The target is a bacterial DUF493 domain-containing protein.

Target sequence: MGGLPQQSWWDRFQELLDDQNEWPAEYLFKFIAPSSEREALRAVFGHYPVTIRESRKGNYISLTARMEVQSSDEIIAIYKAAARVRGVIAL

Starting minibinder: QPERVKYRVTARDADGDIIDSFYDVLLEKEANLSEEQKLEFMSGNRFNPSGLDGITIRVEKVQ

A model of the two together, with the target as the first chain:
């Protein structure tokens, strides 16, 4: 978890999200992961529709999910779940 | 209320090839945020939690 921020950063991020949005809101998630982690990353979103694209060389995938979220807590939970995917990058 | 394009986000692999690129927009009006906080928020949506070797994320103002 070398890339994950400390708890104080999450609290500040949540404050920013709450300051800039009224809930429910539409939020755009974009992640990049090694192609080998496609299914692990996809599973973060359960049955919610996502778009997955492969990089030109096929070594990476980019996942996009445009979700209606009910609170900043939901957004942070998704980022934390995605962070368990080896090699994931949040965009 | 037309689309506002403020930043381009580009992810590249170790060879410099684009993995993905897109535009992201923050509403500049009425933000209580410093410029540093706005950029940090943009980076928060684009942070690199795993530290993947050779992947670069660039966030560039499009103006």

All structures and effects on binding here are a model's predictions, presumably reasonable guesses, and none is measured.

## Positions 37 and 49

What happens when the binder changes Q to E at position 37 and P to A at position 49?

Predicted binding stays level, so the starting design remains the parent sequence, on which the next mutant is built. Helix residue Q37 only grazes target R12 and L16, and E37 holds no steady contact. In the binder's loop, A49 rests on target G87, replacing several faint proline contacts. Neither original residue seems to contribute much.

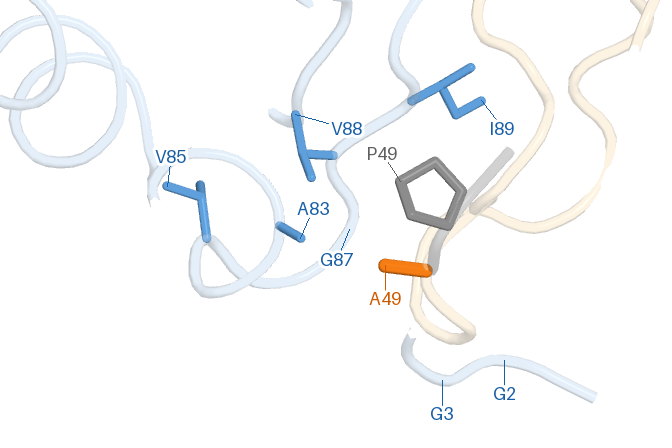
P to A at position 49, with the old side chain gray, the new one orange, and target residues including A83, G87 and V88 blue. Here and below, any dashes link polar atoms that lie close in one sampled model; the text counts only contacts that most of the models share.

## Positions 13 and 47

How does a mutant fare with D to Y at position 13 and F to V at position 47?

It is about as likely to bind, by the model, and is set aside. Binder Y13 packs against target I32 and Y60, but the pose shifts and its loop loses the salt bridges to target R56 and K57. Binder V47 reaches only target A83, whereas phenylalanine lies against P5, W9, W10, Y79 and A90. New packing may offset the losses, or the lost contacts may matter little.

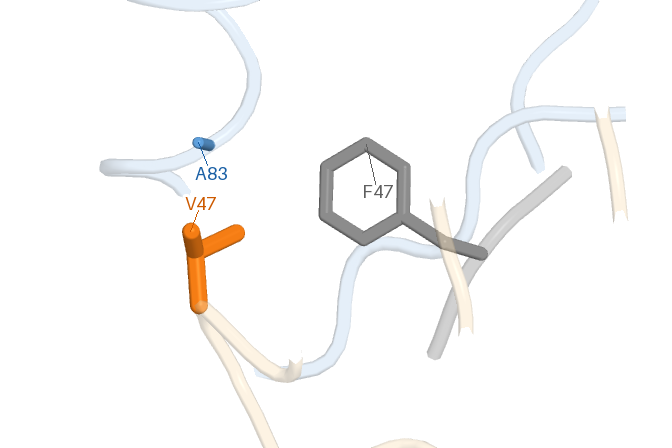
F to V at position 47 beside target A83, with the old binder laid onto the new pose.

## Position 50

Does S to N at position 50 make a difference?

The swap is predicted to be harmless but no help, and is not kept. Binder S50 hydrogen-bonds to the backbone of target G87, while N50 finds no lasting partner. That loop bond appears dispensable.

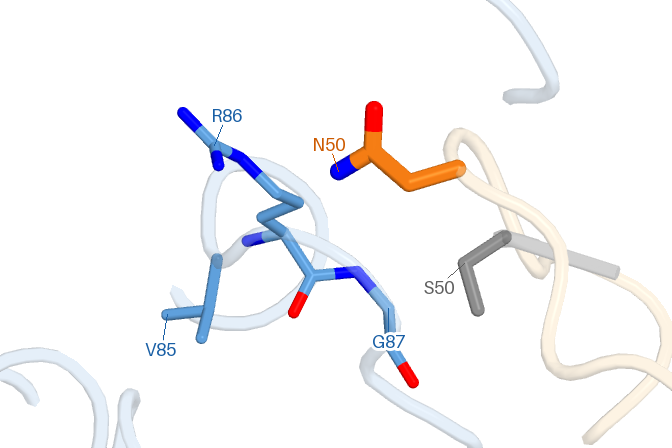
S to N at position 50 near target V85, R86 and G87, with the old binder overlaid on the new pose.

## Methionine at position 41

What follows from F to M at position 41, in the binder's helix?

Expected affinity hardly moves, and the parent sequence stands. The ring of F41 sits against target F13; in a shifted pose, the flexible methionine meets target L16, which binder L33 no longer touches. One hydrophobic arrangement seems about as good as the other.

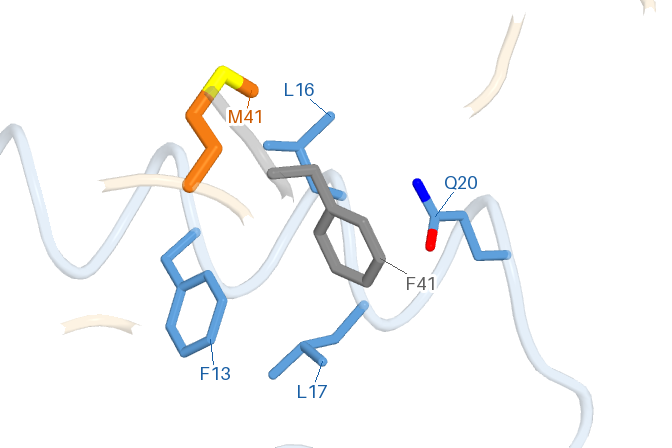
F to M at position 41 among target F13, L16, L17 and Q20.

## Position 45

How does the binder respond to N to I at position 45?

The model sees neither gain nor loss, so asparagine stays. Loop residue N45 just brushes target A90, and I45 makes no stable contact. Added hydrophobicity presumably earns nothing unless the side chain settles against something.

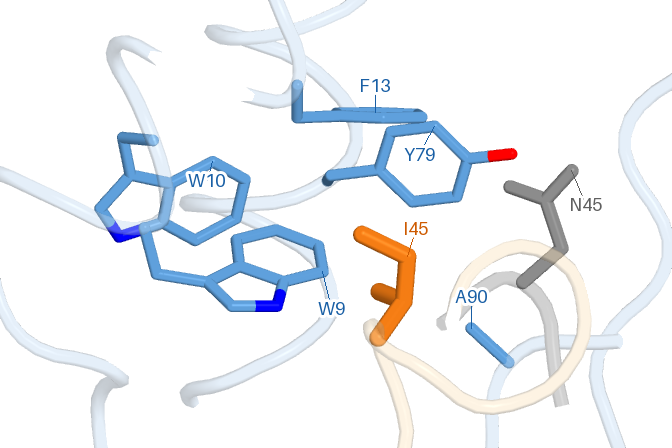
N to I at position 45 near target W9, Y79 and A90, with the old binder overlaid on the new pose.

## Alanine at position 41

What does F to A at position 41 do?

It leaves predicted affinity about the same and is not carried forward. Alanine gives up the contact with target F13, but the pose shifts, bringing binder N45 against target W9 and binder F47 against target A83. As the methionine mutant also suggests, this position does not seem to need a ring.

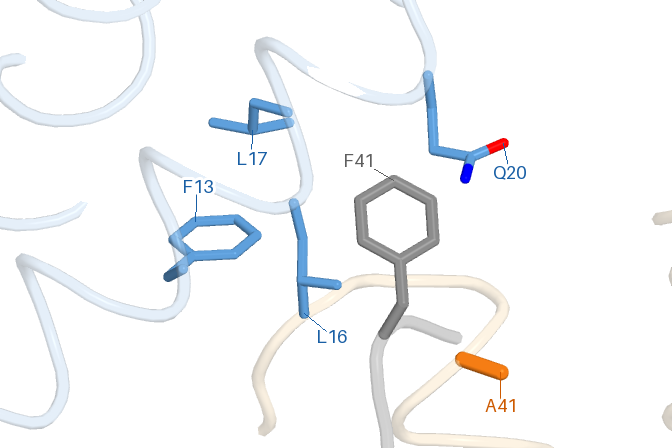
F to A at position 41 with target F13, L16, L17 and Q20.

## Positions 45 and 49

What comes of pairing N to L at position 45 with P to A at position 49?

The pair is predicted to be neutral, and the parent sequence is unchanged. In a shifted pose, binder L45 nestles among target W9, F13, Y79 and A90 and forms a backbone hydrogen bond with A90. Binder A49 has no steady partner. Leucine suits this aromatic patch chemically, so the contacts do not explain the lack of a gain.

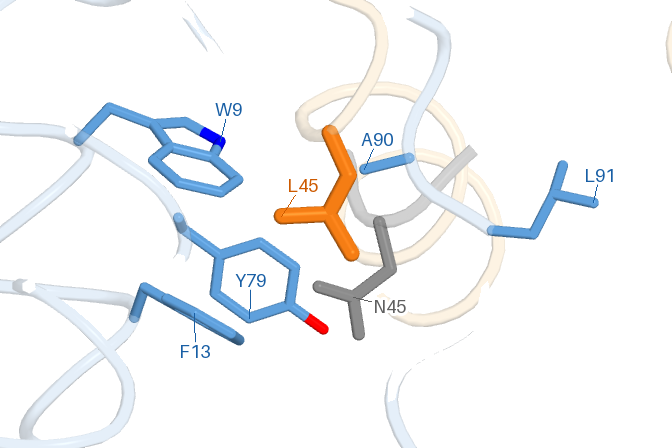
N to L at position 45 among target W9, F13, Y79 and A90, with the old binder overlaid on the new pose.

## Positions 37 and 47

What about Q to S at position 37 together with F to S at position 47?

Binding is about equally likely, by the model, and neither swap is kept. The pose shifts, with binder S37 hydrogen-bonding to target R12 and binder S47 to the backbone of target A83. The broad packing of F47 again disappears at no net predicted cost, though the accompanying swap could be compensating.

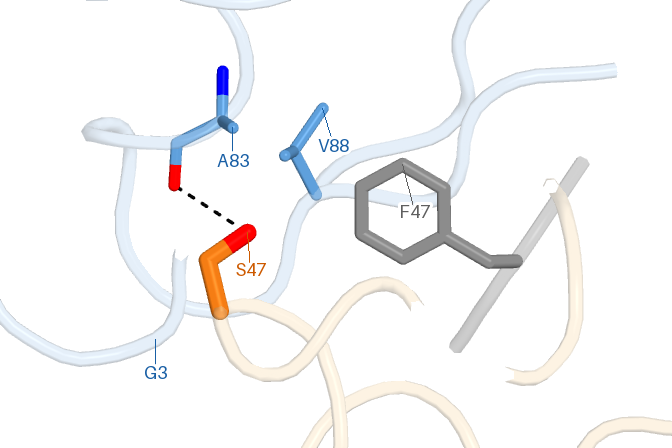
F to S at position 47 near target G3, A83 and V88, with the old binder overlaid on the new pose.

## Position 24

What is the effect of D to R at position 24, on the binder's second strand?

It brings a large predicted gain, and R24 enters the parent sequence. Aspartate has no steady target contact, whereas arginine hydrogen-bonds to the backbone of target L28 and L91. Its length and hydrogen-bond donors probably let it reach backbone oxygens that a short acid cannot satisfy. The pose also shifts, adding contacts that include a backbone hydrogen bond from binder L27 to target Q20.

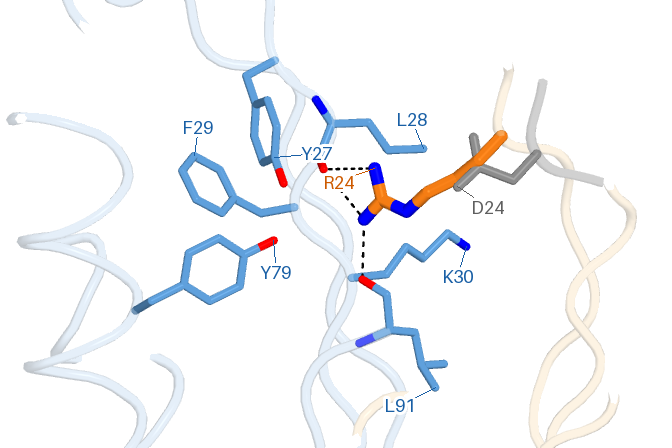
D to R at position 24 with target residues including L28, K30 and L91.

## Position 30

With R24 in place, how does E to Y at position 30 fare?

This swap is expected to enhance affinity and is carried forward. Binder E30, in a loop, has no lasting hold on the target. Y30 lies against L16 and hydrogen-bonds to D19, both on a target helix. Tyrosine plausibly suits this mixed surface by offering a ring to the leucine and a hydroxyl to the aspartate.

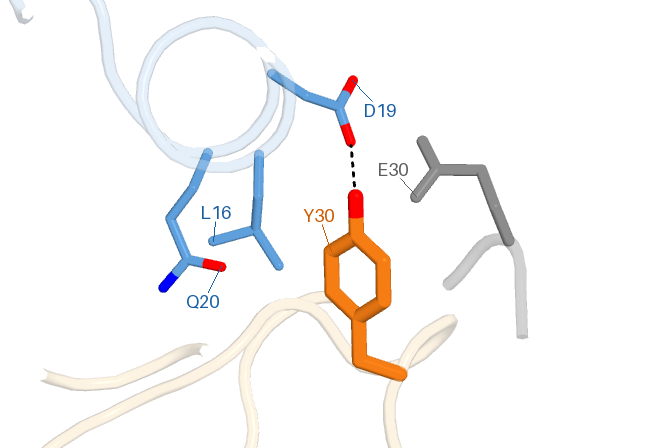
E to Y at position 30 beside target L16, D19 and Q20, with the old binder overlaid on the new pose.

## Positions 52 and 55

Do L to Q at position 52 and I to L at position 55 alter the picture?

No real change in affinity is predicted, and both are left behind. Binder Q52 loses the leucine's packing against target G87 and I89, while binder L55 still covers target Y60 and I89. That remaining hydrophobic contact may be enough here.

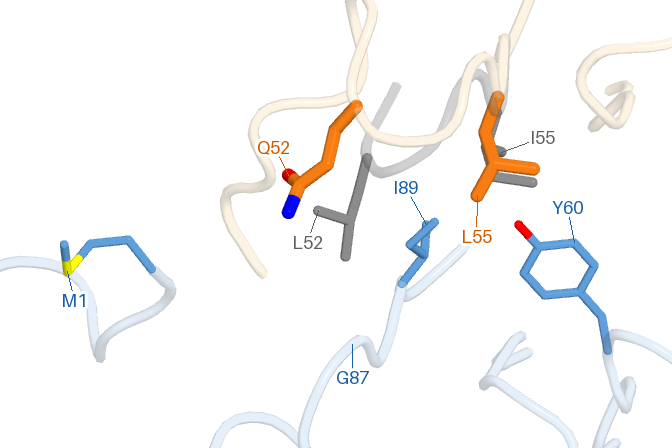
L to Q at position 52 and I to L at position 55 near target Y60, G87 and I89.

## Positions 41 and 52

What results from F to V at position 41 plus L to I at position 52?

The mutant is more likely to bind, by the model, and becomes the parent sequence. Binder F41 by now rests on target L16, and V41 touches both L16 and Q20. Binder I52 keeps target I89 but lets go of G87. Elsewhere, binder Y30 gains packing with target Q20, and binder S43 with target Y79. The smaller valine may let its neighbors seat more closely, but neither swap is tested alone, so the credit belongs to the pair.

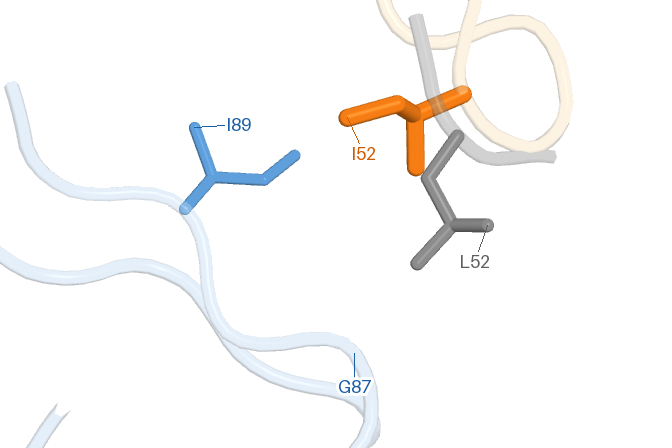
L to I at position 52 beside target G87 and I89.

## Positions 17 and 46

How do two loop swaps, D to Q at position 17 and R to F at position 46, play out?

Together they leave expected affinity where it is, and neither is adopted. Binder Q17 forfeits the salt bridges to target R56 and K57. Binder F46 keeps the arginine's contact with target W9 and adds F31, Y79, A83 and A90. Aromatic packing may be balancing the lost charge pairing.

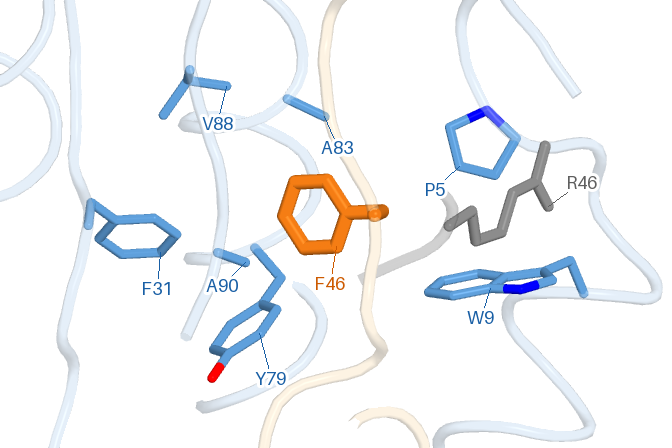
R to F at position 46 among target W9, F31, Y79, A83 and A90.

## Position 27

Does L to Y at position 27, on the second strand, matter?

The prediction is essentially unchanged, so leucine stays. Binder Y27 retains the packing and backbone hydrogen bond with target Q20, though not the contact with D19. A bond made through the main chain can survive a new side chain, which may explain the tolerance.

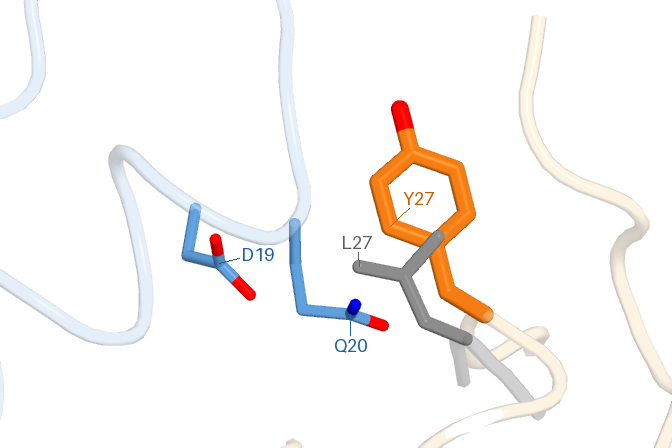
L to Y at position 27 beside target D19 and Q20.

## Position 26

And one residue earlier, what does L to D at position 26 do?

It causes a large predicted loss and is rejected. Both side chains merely skim target Q20, so their direct contacts do not explain it. However, binder R4 and L27 both lose their hydrogen bonds with Q20. Aspartate is a poor strand former and may unsettle this stretch, or its charge may be unwelcome near target D19.

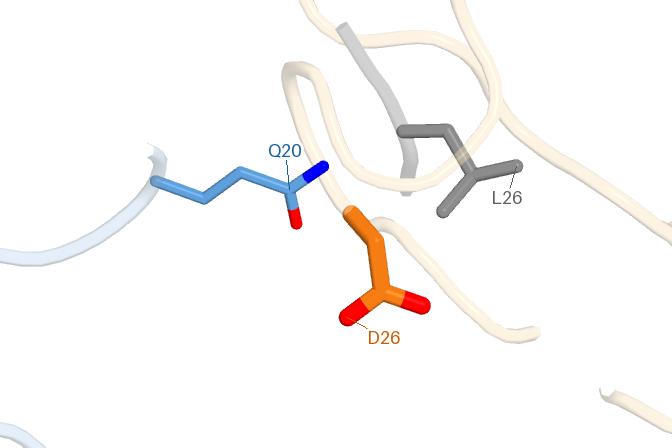
L to D at position 26 beside target Q20.

## Position 22

What does adding a hydroxyl, through F to Y at position 22, mean for binding?

It is expected to reduce affinity, so the parent sequence keeps F22. This strand residue lies against target K30 and L91. Tyrosine preserves those contacts, adds target L28 and hydrogen-bonds to the L91 backbone, yet binder I19 loses target S55 and binder I52 loses target I89. Accommodating the hydroxyl and stripping away its water may cost more than the new bond returns.

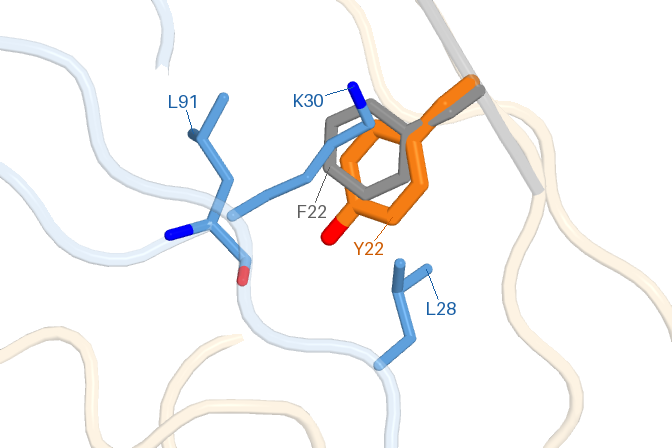
F to Y at position 22 among target L28, K30 and L91.

## Position 43

How does the loop after the binder's helix take S to W at position 43?

The swap is predicted to be harmful and is dropped. Binder S43 hydrogen-bonds to the backbone of target A90 and L91. Tryptophan spreads onto target P5, W9, W10 and F13 but loses those bonds, along with the ones from binder M42 to target Y27 and binder N45 to target A90. The small serine probably supports a polar network that bulkier packing cannot replace.

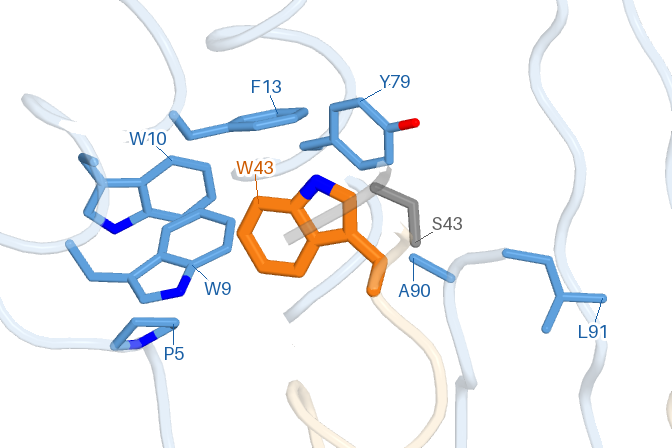
S to W at position 43 among target W9, F13, Y79, A90 and L91, with the old binder overlaid on the new pose.

## What this target wants

The best design carries D to R at position 24, E to Y at position 30, F to V at position 41 and L to I at position 52. By the model, it is far more likely to bind than the start, and its interface is confidently predicted.

Final sequence: QPERVKYRVTARDADGDIIDSFYRVLLEKYANLSEEQKLEVMSGNRFNPSGIDGITIRVEKVQ

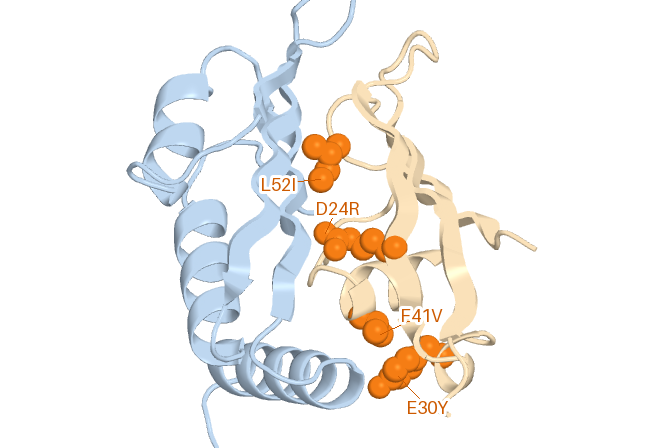
The whole final complex, with the target pale blue, the binder pale orange and the side chains that differ from the start as orange spheres.

Above all, the predictions favor hydrogen bonds to the target's backbone: arginine at binder position 24 for target L28 and L91, and a small serine at 43 for target A90 and L91. Beside these, they favor phenylalanine at 22, against target K30 and L91. For the target helix bearing L16, D19 and Q20, they prefer tyrosine at binder position 30 and valine at 41, the latter supported only together with isoleucine at 52.

Around this core, binder aspartates 15, 17 and 20 pair with basic target residues K57, R56 and K30, while isoleucines 19, 52, 55 and 57 cover target I32, Y60, I89 and L91. Some of these outer contacts appear exchangeable, and mutants with extra hydrophobic packing from position 45 or 46 show no net predicted gain.

The predictions argue most strongly against aspartate in place of binder L26, even though that leucine hardly meets the target. They also disfavor a hydroxyl on the ring at 22 and a bulky aromatic at 43, where new contacts come at the expense of existing ones.